User: What surface does this 94-residue minibinder cover on its target, a (2Fe-2S) ferredoxin domain-containing protein from Pseudomonadota?

Target: MKDHVRSHWDAALLVCGKCSKKIGGGFGPRGKRSLTKALRDEPGFGKGRKAAIGVVETRCLGICPKGAVTLVDSRRPGRWRIVPAGADVTALTQLLDQEAVSQAAE

Starting binder: GDEKAEELAARQGEAVRAALPDKQVKVEYDKEYDVISIDIKDANGNPEAKLYSMDDNGRPPYMAIAPMKGSDITEEEALRLSAEAERIREKVYQ

Predicted complex (target, then binder):
Amino acid sequence: MKDHVRSHWDAALLVCGKCSKKIGGGFGPRGKRSLTKALRDEPGFGKGRKAAIGVVETRCLGICPKGAVTLVDSRRPGRWRIVPAGADVTALTQLLDQEAVSQAAE
Amino acid sequence: GDEKAEELAARQGEAVRAALPDKQVKVEYDKEYDVISIDIKDANGNPEAKLYSMDDNGRPPYMAIAPMKGSDITEEEALRLSAEAERIREKVYQ
């Protein structure tokens, strides 16, 4: 009997589901995708165990400002992001990766 | 309290304006969630980026810029502004 399942996840992104439901889209090239779906469409991101970074939608995280979605990056779990509707998701993933590299170098 | 959050918002807004003098910068404070938002728009009013920070009782739980689609704000600028905002927070709460 196996006691684990392997994955390729180097990190996880937790996306507030309540924030996402309140907005009803707001992301992606046409502004109609949830932040979760838009992130999963980025290279290396996904929901399955073979993704490099797993994207999981959670129940309410307790911080749901108007017009924005709370996001937790497991590489910096004490630093939750507030992502406005209309944000450039590709740029966001690049910033998340850049911040992870910068913190590791320190 | 509220006075520290307003001071933080003003100082972070000032720093963003100094770094991005050709942009329109608007600072707001959401008291319900203790969130400071700094809206950055180009000269024509088009969204460029948003910087969020939270006043969590002197703790720095969140300092991040979120570029909007079509922004000419680079990753390097975004990281630098985020780091400066965090430094200002540390000074306000010393």

Advisor: It covers a largely nonpolar patch around the target's Ile82 and Pro84, extending to the loop from Ile63 to Pro65, the backbone at Gly86 and Asp88, and a helix bearing Leu95. All structures here are predicted, and each verdict on binding is computed from them rather than measured.

User: What happens with arginine in place of the binder's Tyr33?

Advisor: The design is predicted to bind worse. This loop tyrosine rests against the target's Ile63, Cys64 and Pro65, which probably suit a ring more than a flexible, charged chain. With arginine, the binder cannot be placed reliably, so the start remains the baseline.

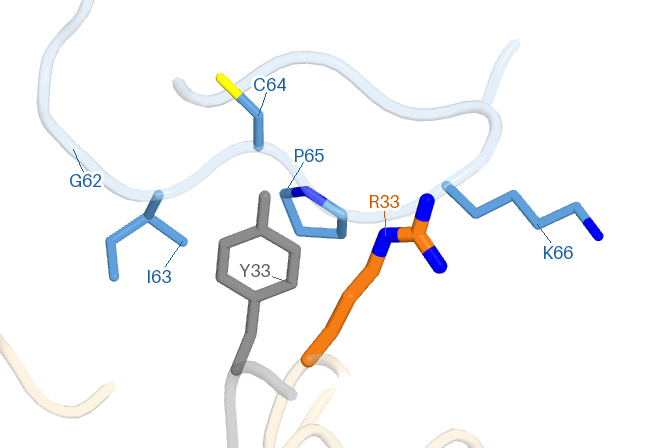
Arginine (orange) in place of binder Tyr33 (gray), with target residues Gly62 to Lys66 in blue. Throughout, dashed lines are the polar contacts of just the one model drawn; only those that persist from model to model count as bonds in the text.

User: And valine in place of Glu75?

Advisor: That is predicted to boost binding greatly. From the binder's second helix, both side chains touch the target's Gln94 and Leu95. The likely benefit is that a compact hydrophobic group now lies against the leucine, where a charge was costly to shield from water. This becomes the baseline.

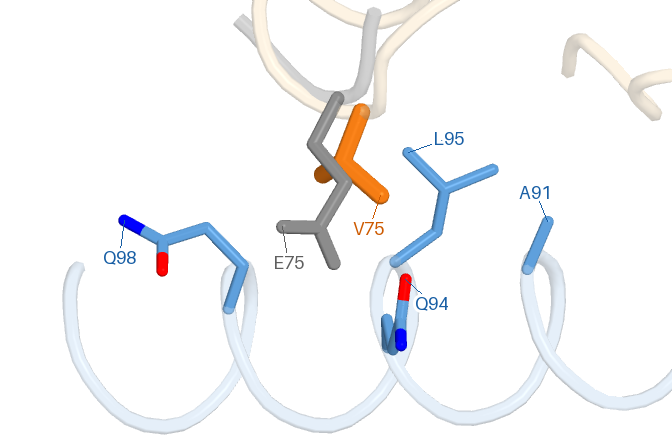
Valine in place of Glu75, with target Ala91, Gln94, Leu95 and Gln98.

User: What about valine in place of Lys69?

Advisor: Predicted binding is about the same, and lysine stays. This loop position loses its hydrogen bonds to the backbone of target Gly28 and Pro29, and binder Met63 loses one to target Arg79. Valine still touches target Asp88 and keeps the backbone bond to Gly86, so the lost bonds seem dispensable.

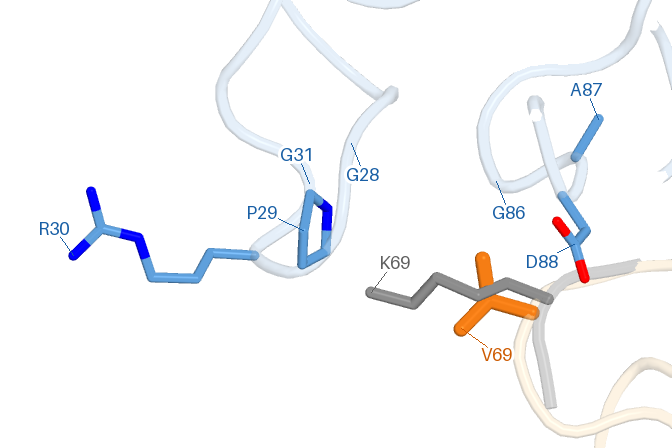
Valine in place of Lys69, with target Gly28, Pro29, Gly86 and Asp88.

User: How does serine in place of Ala64 fare?

Advisor: It is predicted to bind more tightly, and joins Val75 in the baseline. Either residue, on the fourth strand, lies against target Arg81, while the backbone bond from binder Met63 to target Arg79 disappears. Serine adds a hydroxyl with little bulk, but these contacts do not explain the gain.

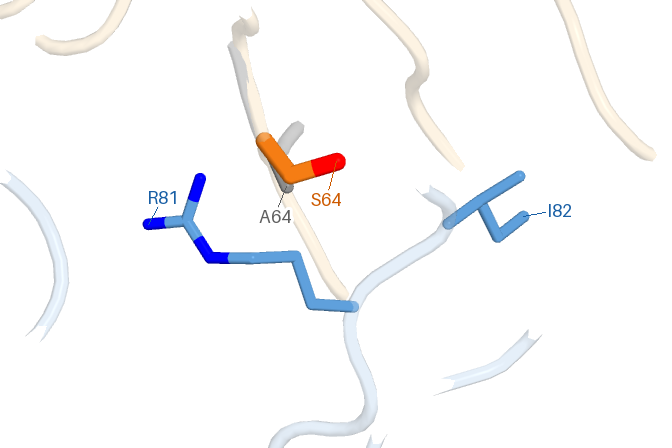
Serine in place of Ala64, with target Arg81 and Ile82.

User: Tryptophan in place of Met68?

Advisor: This design is predicted to bind far more weakly and is set aside. The loop methionine lies against target Gly86, whereas tryptophan yields no trustworthy arrangement of the complex. A rigid double ring may not fit so close to the target's backbone.

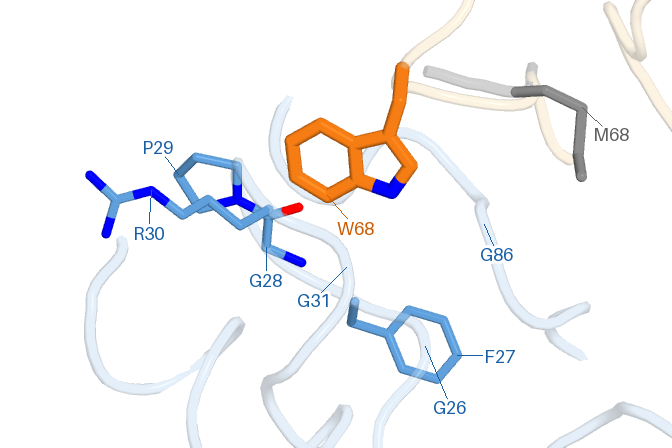
Tryptophan in place of Met68, overlaid on the baseline pose, with target Gly26 to Gly31 and Gly86.

User: What does glutamine in place of Met54 do?

Advisor: It leaves predicted binding essentially unchanged. In the baseline, this third-strand methionine touches target Ile82, while glutamine only grazes target Ile63. Methionine is retained, though its contact appears to add little.

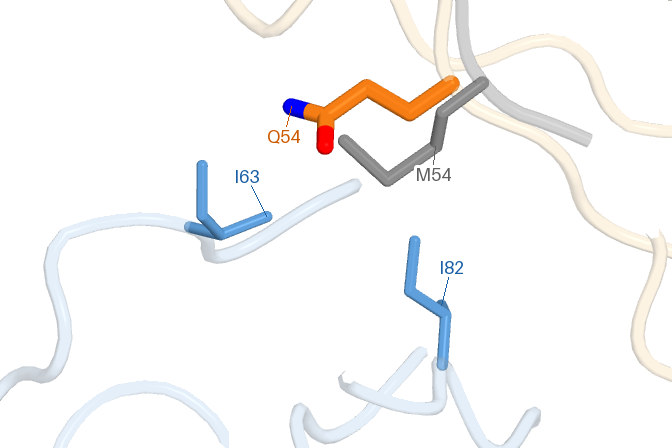
Glutamine in place of Met54, with target Ile63 and Ile82.

User: And leucine in place of Pro67?

Advisor: The design is predicted to bind better, so leucine is carried forward. This fourth-strand position keeps its backbone bond to target Asp88 and its contact with Ala91, but no longer touches Leu95. Elsewhere, binder Glu86 gains a salt bridge to target Arg79. Removing proline's ring may let the strand settle differently, though the cause is uncertain.

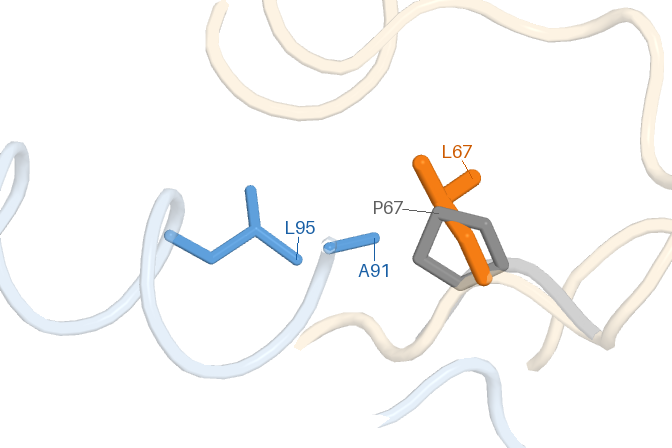
Leucine in place of Pro67, with target Ala91 and Leu95.

User: How about glutamine in place of Tyr52?

Advisor: That mutation is predicted to diminish binding and is dropped. From the third strand, tyrosine spans target Ile82 and Pro84, while glutamine reaches only Ile82. Binder Met68 picks up target Ala87, and the salt bridge from binder Glu86 is lost. Poorer coverage of the nonpolar patch is a plausible cause.

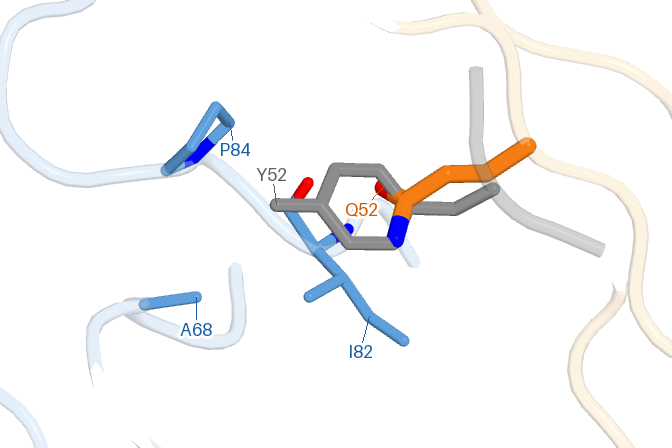
Glutamine in place of Tyr52, with target Ala68, Ile82 and Pro84.

User: Valine in place of Pro60?

Advisor: No real change in binding is predicted, so proline stays. Both residues merely brush target Gly78 from a binder loop, leaving valine little surface to cover.

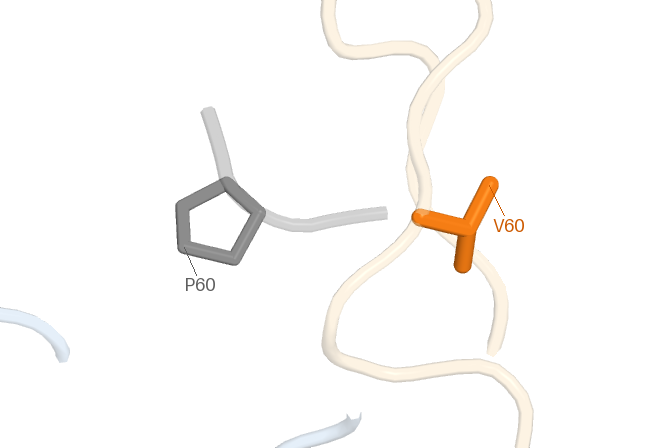
Valine in place of Pro60, with the baseline binder overlaid on the new pose and no target residue near enough to draw.

User: What happens with tryptophan in place of Tyr52?

Advisor: It is predicted to bind more weakly, and the baseline keeps tyrosine. Tryptophan holds on to target Ile82 and reaches Pro65, but gives up Pro84. Glutamine loses that same contact, suggesting that covering Pro84 matters more than simply offering a large ring.

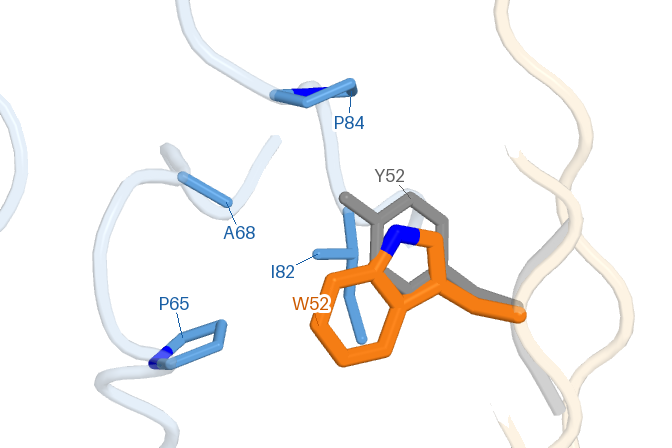
Tryptophan in place of Tyr52, with target Pro65, Ala68, Ile82 and Pro84.

User: And phenylalanine in place of Tyr33?

Advisor: The two are predicted to bind about equally well. Phenylalanine covers the same target residues, Ile63, Cys64 and Pro65, although binder Lys69 slips off target Pro29. Taken with the arginine design, this suggests that the ring matters and the hydroxyl is optional. The baseline is unchanged.

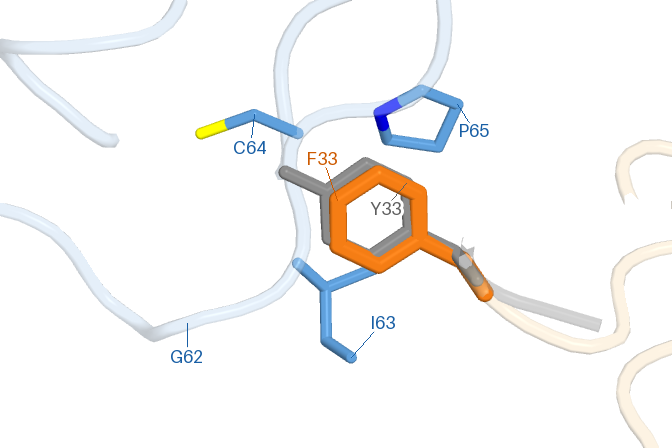
Phenylalanine in place of Tyr33, with target Gly62 to Pro65.

User: What about arginine in place of Ile65?

Advisor: This is predicted to diminish binding sharply, so isoleucine stays. On the fourth strand, it makes a backbone hydrogen bond to target Arg81 and leans on Leu95. Arginine instead bonds to target Gln98 and touches Val101, with the binder docked differently. Its long, charged chain probably cannot occupy isoleucine's nonpolar spot.

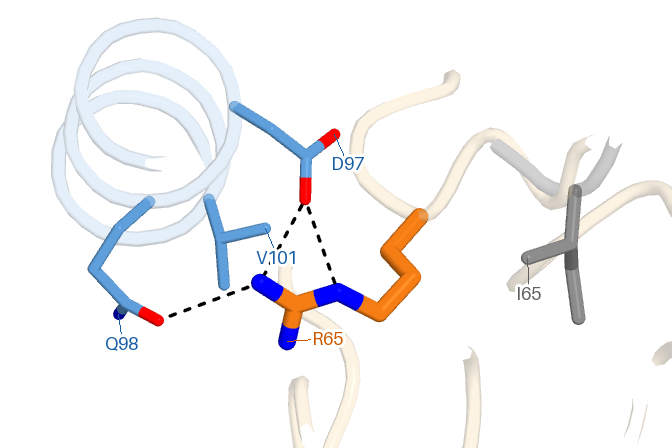
Arginine in place of Ile65, with the baseline binder overlaid on the new pose beside target Asp97, Gln98 and Val101.

User: Leucine in place of Ala66?

Advisor: The design is predicted to bind far worse and is not kept. Alanine, also on the fourth strand, sits against target Pro84. Leucine touches both Pro84 and Val83, and binder Met68 gains target Ala87. The added contacts do not account for the loss, but extra bulk may crowd a closely fitted strand.

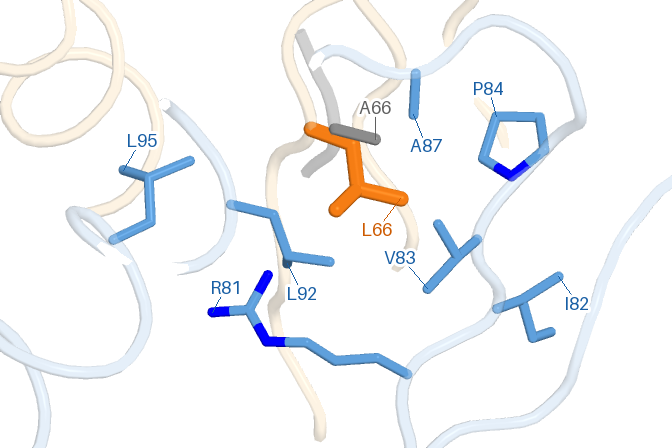
Leucine in place of Ala66, with target Arg81 to Pro84, Ala87, Leu92 and Leu95.

User: How does valine in place of Met68 compare?

Advisor: Valine is predicted to bind worse, so methionine remains. In this baseline, methionine lies across target Pro84 and Gly86, while valine only skims Gly86, Ala87 and Asp88. Considering tryptophan too, the site seems to suit a side chain that is long, slim and flexible.

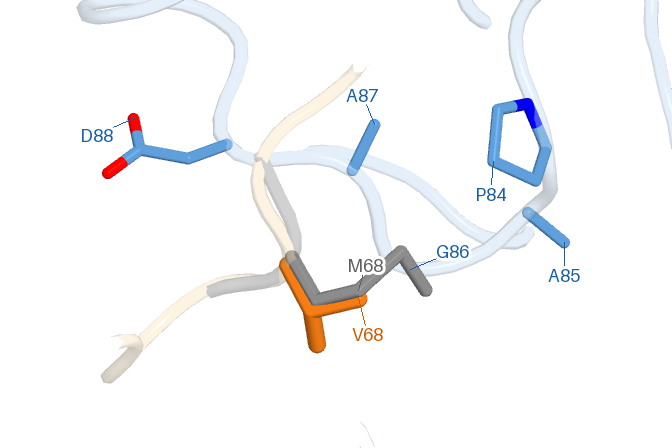
Valine in place of Met68, with target Pro84 to Asp88.

User: And arginine in place of Ser64?

Advisor: With that mutation, the design is predicted to bind much more weakly. In the current baseline, serine touches target Arg81 and hydrogen-bonds to the backbone of Ile82. Arginine loses that bond and lies against target Arg79 and Arg81, while binder Lys69 leaves target Pro29. Crowding and repulsion between positive charges are likely causes. Serine stays.

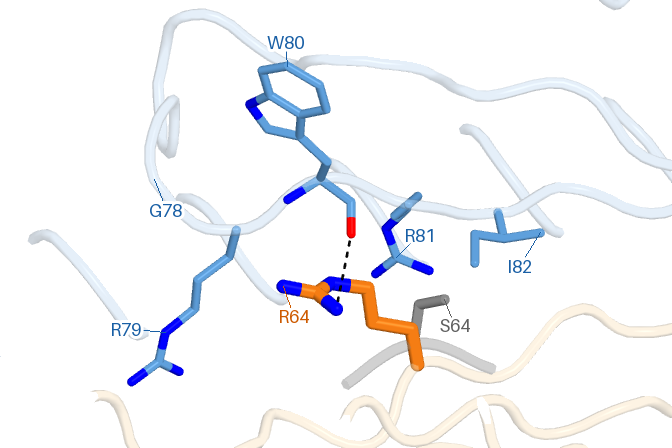
Arginine in place of Ser64, with target Gly78 to Ile82.

User: What does alanine in place of Pro60 do?

Advisor: Predicted binding holds level, and the baseline stands. Proline hardly reaches target Gly78, and alanine makes no consistent contact. As with valine, the position appears peripheral.

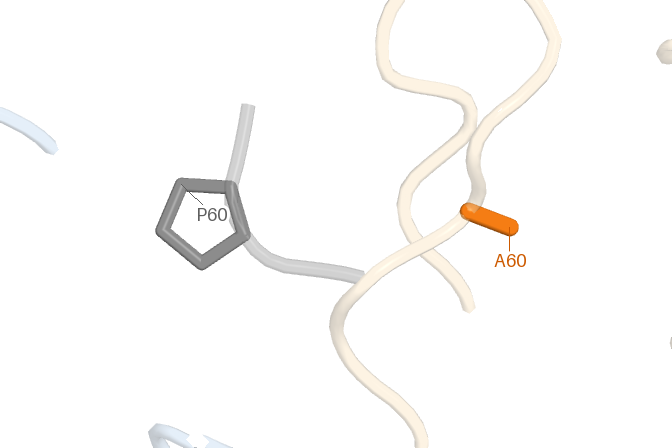
Alanine in place of Pro60, with the baseline binder overlaid on the new pose and no target residue near enough to draw.

User: Glutamine in place of the binder's Glu86?

Advisor: It is predicted to bind about as tightly as the baseline, which keeps glutamate. The salt bridge from the second helix to target Arg79 gives way to a glancing touch. That bridge therefore seems to contribute little, and is unlikely to explain the predicted gain from Leu67.

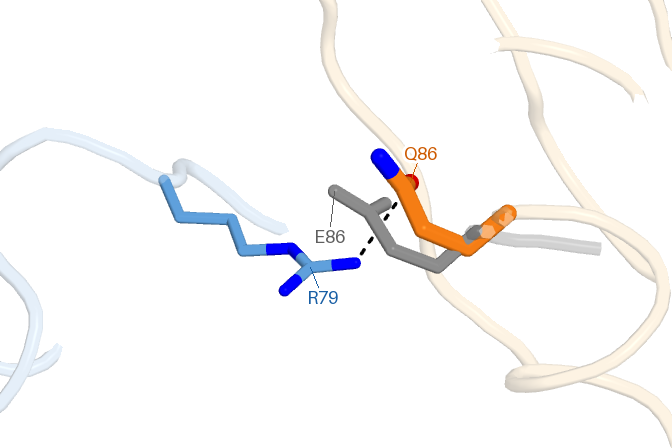
Glutamine in place of binder Glu86, with target Arg79.

User: Which design comes out best, and what does this target want?

Advisor: The best has serine in place of Ala64, leucine in place of Pro67 and valine in place of Glu75. It is predicted to bind far more tightly than the start, with a confidently modelled interface.

Sequence: GDEKAEELAARQGEAVRAALPDKQVKVEYDKEYDVISIDIKDANGNPEAKLYSMDDNGRPPYMSIALMKGSDITVEEALRLSAEAERIREKVYQ

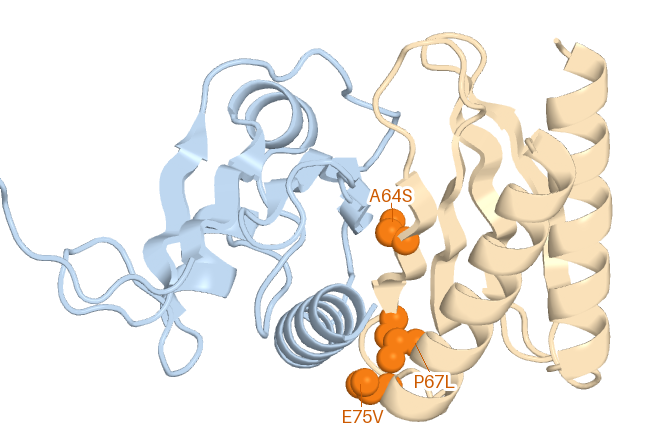
The whole complex, with the target pale blue, the binder pale orange and the mutated Ser64, Leu67 and Val75 as orange spheres.

The predictions favor a close-fitting fourth strand and adjoining loop, with backbone bonds from binder Ile65, Leu67 and Lys69 to target Arg81, Asp88 and Gly86, respectively. Small side chains suit binder positions 64 and 66, serine and alanine here. Facing the target's helix around Ala91 and Leu95, they favor the binder's hydrophobic Ile65, Leu67 and Val75, with the valine giving the largest predicted gain.

They also favor tyrosine or phenylalanine at binder position 33 against the target's Ile63 loop, tyrosine at 52 across target Ile82 and Pro84, and flexible methionine at 68. Binder side chains 54, 60, 69 and 86 tolerate the replacements tried. The predictions argue against arginine at 33, 64 or 65, glutamate at 75, added bulk at 66, and replacements at 52 or 68 that give up contact with target Pro84.